A histidine on one of the target's β-strands marked this site, the point where two helices of the starting binder each made a hydrogen bond. The target was chromophore lyase CpcS/CpeS from Cyanophyceae, and the binder was a 66-residue minibinder with three helices lying against its strands. Every structure and every effect on binding described here was predicted by computer, and none was measured.

Target sequence: MQIAEFVEQSLGRWRSQRSGHNLAFQHFEEVRSTIDISARSNDDAEVLKLCQLHDVEPDSIASPFHMEWEGESDWDEDESPRGNCLLVPIPNSHDPSRGLLLRSQGYAETIPSVGRYVFTEEGMFVLATEYDRAAAEERIWFATENLRFRVSTIKTSNGTGILTASFASEVRSLSG

Starting binder sequence: DDIIEKLLRLIARSFDGEGKIVKKLNKVILKELIEAADNETITLDGYIKIVKKALKIVYERVKEEN

The two are predicted to dock like this:
């Protein structure tokens, strides 16, 4: 699987059941959310702005998409997490199974970031993103066209251990 | 992997419920994760192994209760 096919299969509305495990507090949280994923044009103004920010040529873009979510955390009963993110894949010209992923920030961080992705032979999407003080790694794969799995970890960038780990099941909403 | 697909299907059946099976799964995962993190760095592969182990435990428990 390559990035255009992955993005196409990701489009739509999903129900997500996410479990997060925080080692520092020895606690877990459960979040149910709705995720809406929609395509964006290569010439969309915000897509081009994100490319310019990272000094990336627009001709390198493949399948930009927007992700929007709304959910609830067990940790904070009075606050519903909401967010959105614009994502712009930049496939490697020598190996289309890997590339960069430009990201805007709308959920917890306002700082744009760049991730590195690769597809395994089995079609798993593997993404690594480095922040100032932390590093995140994610794996996403489809069990069916309407059911996908996500596993992620966040650890300190200088370091020695996982801060959080999470596991999510995502089911396509077919009845809108 | 067969165990992961079973997990996804089990969770998908629980979306319209109270999420009792996900809560059981999370309790087992957290316990295993704390024990594994004692003096060793947990990798994403290590976390996946813990999730698979917890799923097996919870799946067998659900079968016995039905």

Each step altered the incumbent, the best design up to that point, and was compared with it. Replacement positions always refer to the binder.

The first step, N to E at position 26, was predicted to be harmful. From helix 2, the binder's N26 had hydrogen-bonded to the target's S19, E30 and that central histidine, H21, while resting against F28. The variant had no reliable placement on the target. A longer side chain carrying a negative charge close to the target's E30 was a plausible cause.

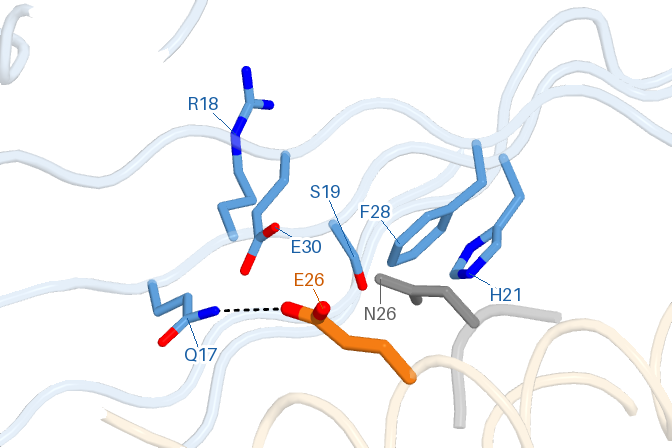
N to E at position 26 near the target's S19, H21, F28 and E30, with the old side chain gray, the new one orange and target residues blue. Here and below, any dashes link polar atoms that lie close in one sampled model; the description keeps to bonds found in a majority of the models.

With N to Q at position 26, the design was also predicted to bind worse, and its placement was again uncertain. Q kept the neutral amide of N but held it one carbon farther out. Charge alone therefore could not account for both failures, and the polar cluster seemed to need an amide at the shorter reach.

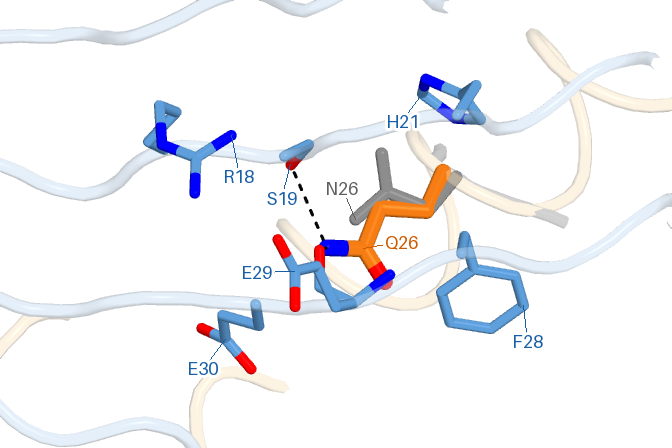
N to Q at position 26, beside the target's S19, H21, F28 and E30.

Replacing N with I at position 26 was predicted to be severely damaging. No dependable complex emerged. The branched, nonpolar side chain could form none of the hydrogen bonds that N had made, which probably left the target's polar groups without a partner. The binder kept N26.

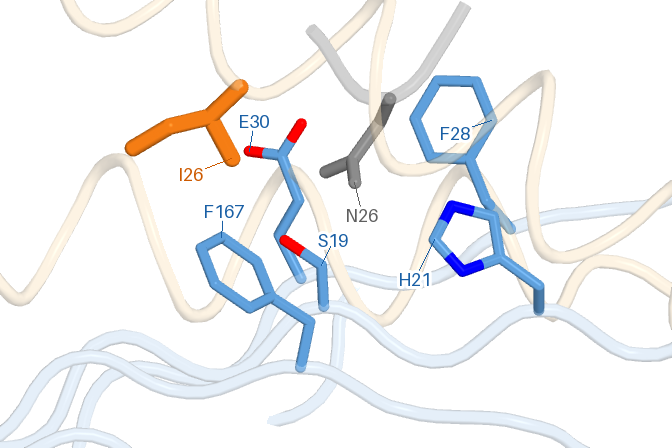
N to I at position 26, laid onto the earlier pose near the target's S19, H21, F28 and E30.

K to R at position 23 was predicted to be harmless, though it brought no gain. The binder's K23, on helix 2, had formed a salt bridge with the target's E30, whereas R only grazed E30 and F28. That ion pair apparently mattered little as long as a positive charge stayed nearby. K was retained.

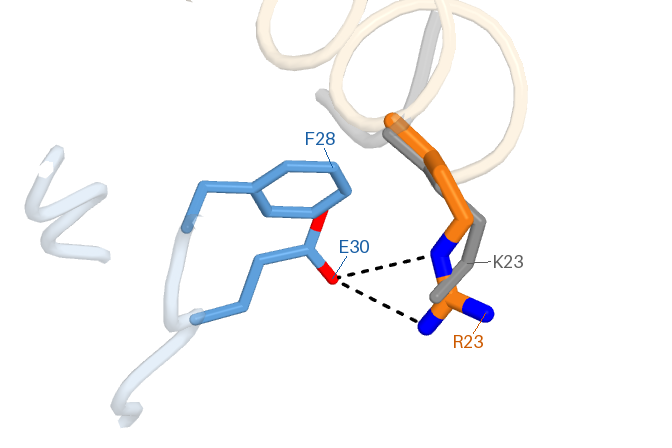
K to R at position 23, with the target's F28 and E30.

The next step combined Y to F at position 47 with I to H at position 48, and the design was predicted to bind much better. Both lay on helix 3. F47 gave up the tyrosine's hydrogen bond to the target's H21, kept V151, A165 and S166, and added F167. Where I48 had touched the target's R139 and V151, H48 hydrogen-bonded to R139 and lay against V151, M124 and W141. Elsewhere, the binder's N26 lost its bond to H21, and its L44 lost contact with R139.

A purely hydrophobic ring may have suited the first patch, and a ring with polar nitrogens the mixed surface beside it, but neither replacement was tested alone. Both entered the incumbent.

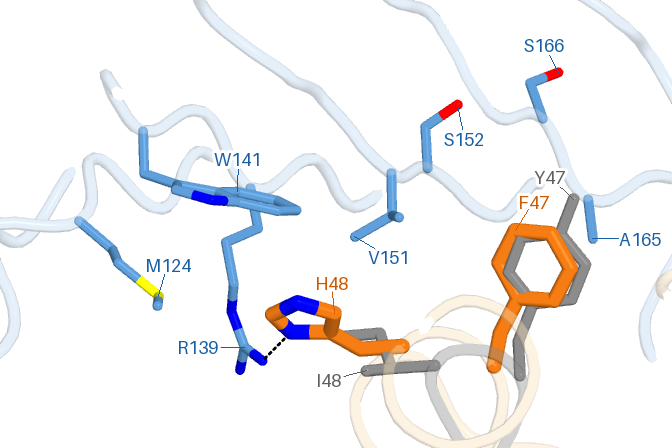
Y to F at position 47 and I to H at position 48, among the target's M124, R139, W141, V151, A165 and S166.

L to T at position 44 was predicted to be very harmful. Near the start of helix 3, the binder's L44 had covered the target's E137, E138, V151 and S152. With T, the binder could not be placed with confidence. The smaller, more polar side chain presumably failed to fill that space, despite the charged residues around it.

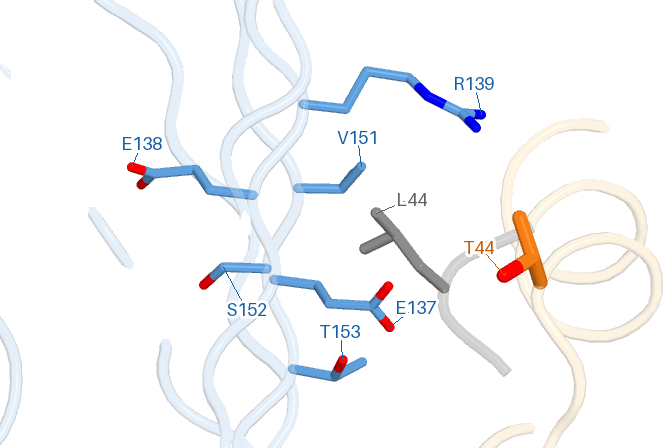
L to T at position 44, laid onto the earlier pose by the target's E137, E138, V151 and S152.

Changing L to E at position 8 was predicted to be strongly advantageous. In the incumbent, this helix 1 leucine had touched just the target's L147. E kept that contact, reached N146 and hydrogen-bonded to T144, so its carbon stem and polar tip both appeared to find suitable partners. The binder's I11, F15 and I42 gained contacts with the target's V171, R32 and L23 respectively, while the binder's K27 and L30 lost some. E8 was carried forward.

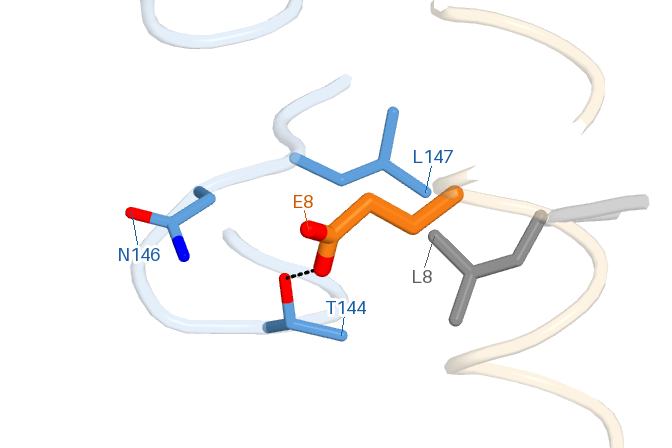
L to E at position 8, next to the target's T144, N146 and L147.

L to I at position 55 was predicted to be helpful. Both side chains lay against the target's F149 from helix 3, so the local contacts did not explain the gain. Farther away, the binder's I11 and F15 acquired backbone hydrogen bonds to the target's Q17, while F15 lost one to R15. The different branching may have let the helices settle differently. This design became the incumbent.

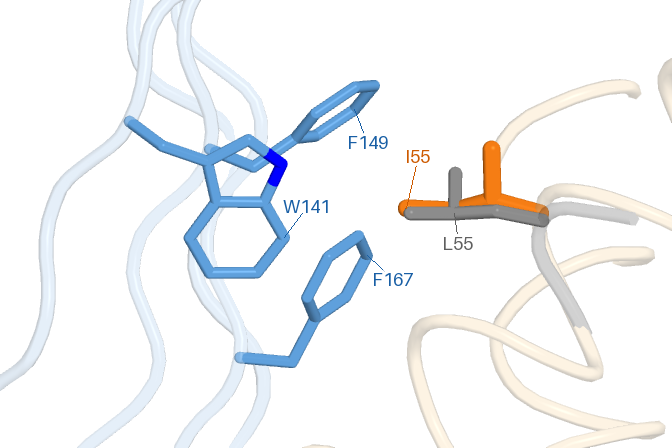
L to I at position 55, with the target's W141, F149 and F167.

The step from K to T at position 24 was predicted to be neutral. Neither residue made lasting contact with the target from this part of helix 2. The neighboring K23 lost its salt bridge to the target's E30 and N26 lost contact with H21, while the binder's I42 and F47 gained contacts. The incumbent stood.

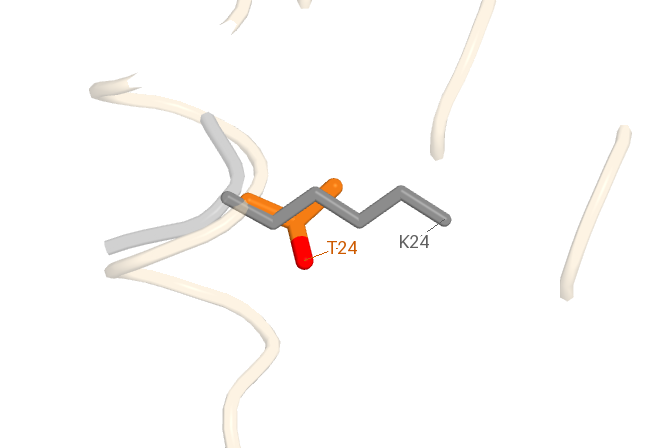
K to T at position 24, with no target residue close enough to be drawn.

F to Y at position 15 was predicted to be tolerated, without improvement. On helix 1, the binder's F15 had lain across the target's R15, S16, Q17, R32 and S33, with backbone hydrogen bonds to Q17 and R32. Y preserved all of this and added hydrogen bonds to E72 and the backbone of S33. These may only have repaid the cost of taking the hydroxyl out of water. F stayed.

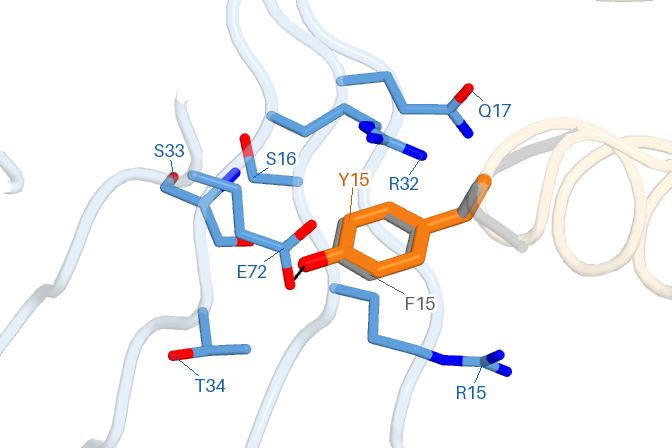
F to Y at position 15, among the target's R15, S16, Q17, R32, S33 and E72.

For L to K at position 30, predicted binding was about the same. The binder's L30, on helix 2, had touched the target's Q26, H27 and F28, and K kept only F28. The backbone bonds from helix 1 to the target's Q17 also disappeared, while the binder's S14 gained one to R32. The position seemed forgiving, but the replacement was not adopted.

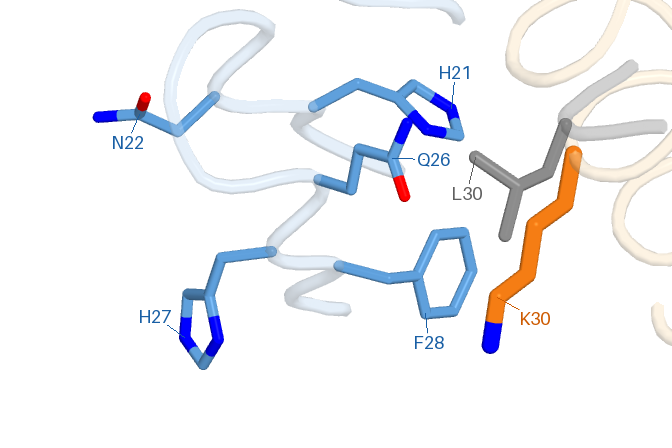
L to K at position 30, near the target's Q26, H27 and F28.

E to D at position 8 was predicted to be highly damaging. D still hydrogen-bonded to the target's T144 and touched L147, but no longer reached N146, and helix 1 lost its backbone bonds to Q17. Since the charge was unchanged, length was the likely problem: the shorter side chain may have held T144 only by shifting the helix.

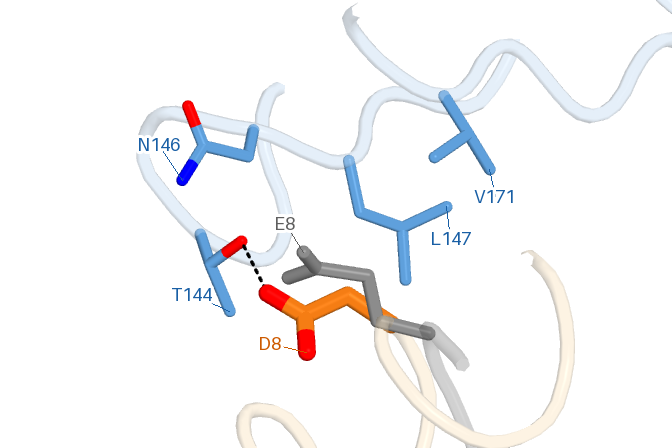
D in place of E at position 8, by the target's T144, N146 and L147.

After I to L at position 11, the design was predicted to bind far worse. The binder's I11, on helix 1, had nestled among the target's L147, F149, S169 and V171. L lost V171 but kept the others and the backbone bond to Q17. New hydrogen bonds from the binder's S14 and G17 did not compensate. The size of the loss was only partly explained, though it suggested that this hydrophobic patch was sensitive to shape.

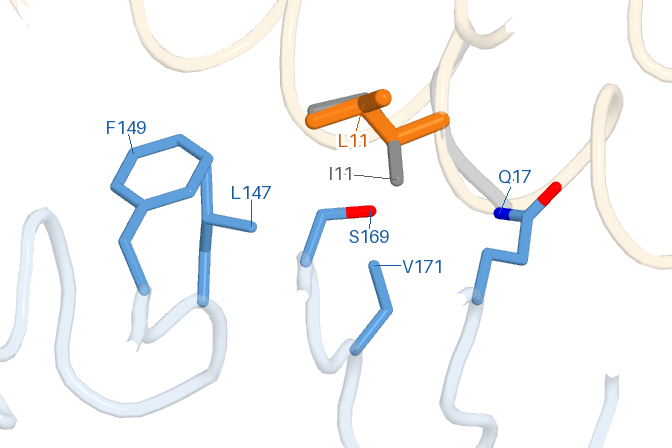
I to L at position 11, with the target's Q17, L147, F149, S169 and V171.

Replacing E with S at position 8 was predicted to be very harmful. S touched the target's L147 but missed T144 and N146, and the backbone bonds from helix 1 to Q17 were lost. Taken with the results for L and D, this suggested that the position needed both length and a polar end.

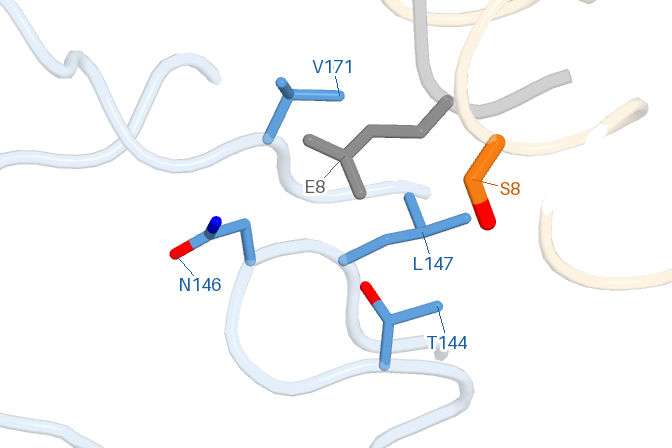
E to S at position 8, beside the target's T144, N146 and L147.

T to W at position 43 was predicted to be strongly damaging. In the loop before helix 3, the binder's T43 had only brushed the target's I162, and W did no more than brush I162 and R139. Helix 1 again lost its backbone bonds to Q17. The local contacts offered little explanation, although T may have capped helix 3 in a way that W could not.

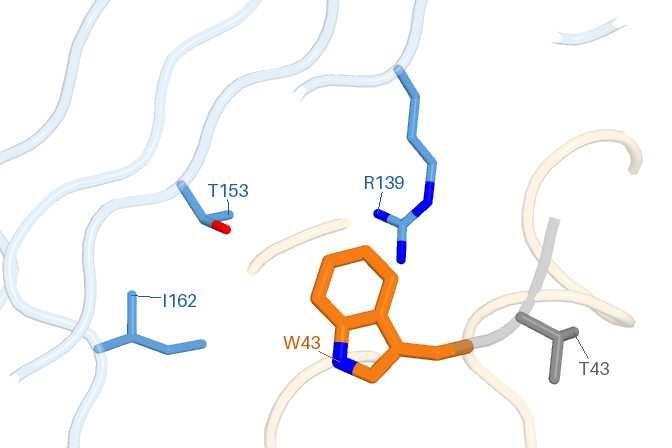
T to W at position 43 near the target's R139, T153 and I162, with the old binder laid onto the new pose.

With K to V at position 27, the design was predicted to bind much worse. The binder's K27 had leaned on the target's F28, whereas V made no persistent contact. Its shorter reach and poorer fit to a helix could both have contributed. The backbone bonds to the target's Q17 vanished too, but they had also vanished in the harmless replacement at position 30, so their loss was not explanation enough.

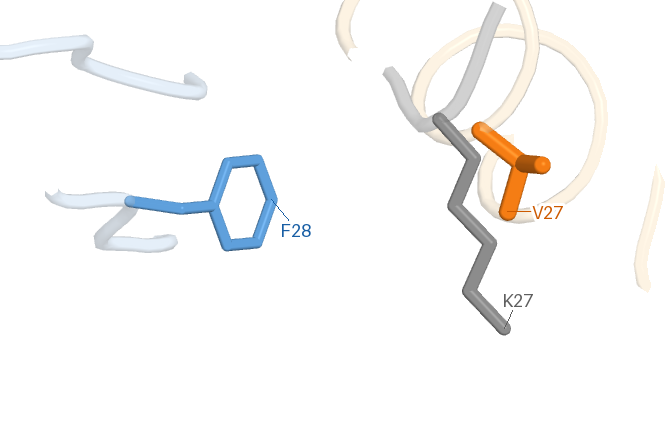
K to V at position 27, with the target's F28.

F to E at position 15 was predicted to be severely harmful, and the variant found no trustworthy position on the target. The broad ring that had spanned the target's R15, S16, Q17, R32 and S33 was gone. Because Y had been tolerated, aromatic surface seemed to matter more here than a charge complementary to the nearby arginines.

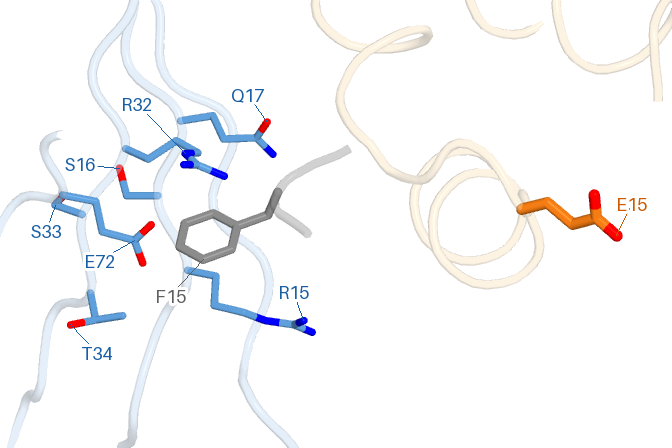
F to E at position 15, laid onto the earlier pose by the target's R15, S16, Q17, R32 and S33.

L to T at position 25 was predicted to be very damaging. The binder's L25 had rested on the target's F167 from helix 2, and without it the modelled complex became unreliable. T was probably too small and polar to cover that ring, and it may also have weakened the helix.

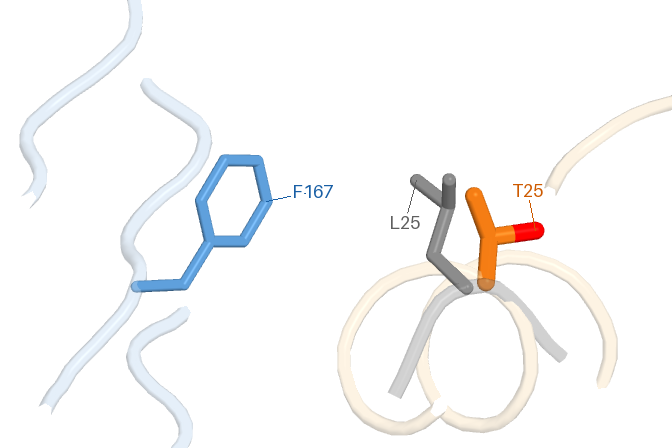
L to T at position 25, with the target's F167.

The best design overall carried four replacements: L to E at position 8, Y to F at position 47, I to H at position 48 and L to I at position 55. It was predicted to bind far better than the starting design, and its interface was modelled with confidence.

Final binder sequence: DDIIEKLERLIARSFDGEGKIVKKLNKVILKELIEAADNETITLDGFHKIVKKAIKIVYERVKEEN

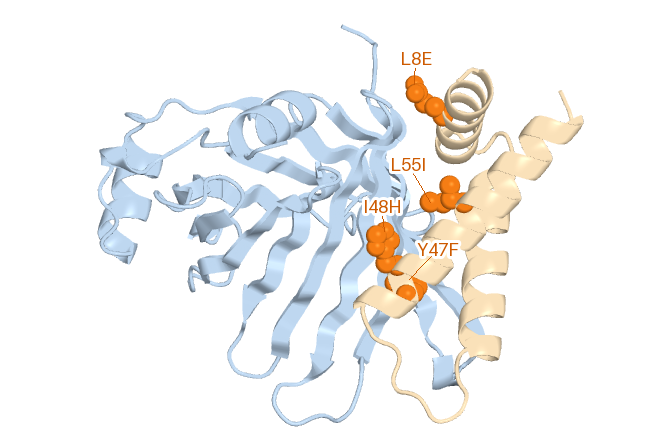
The whole final complex, with the target pale blue, the binder pale orange and the side chains that differ from the start as orange spheres.

On helix 1, the predictions favored a long, polar-tipped E at position 8 for the target's T144 and N146, I at position 11 for the patch around L147, F149 and V171, and an aromatic ring at position 15 between R15 and R32. On helix 2, they favored L at position 25 over the target's F167, the short amide of N at position 26 beside S19 and H21, and K at position 27 against F28. On helix 3, they favored L at position 44 by the target's V151, the pairing of F47 and H48 across F167, W141 and R139, and I at position 55 against F149.

Positions 23, 24 and 30 each tolerated the replacement tried there. The predictions argued against shortening position 8, changing the branching at 11, lengthening 26 or making it nonpolar, putting W at 43 or V at 27, and trading the hydrophobic side chains at 15, 25 or 44 for smaller polar ones.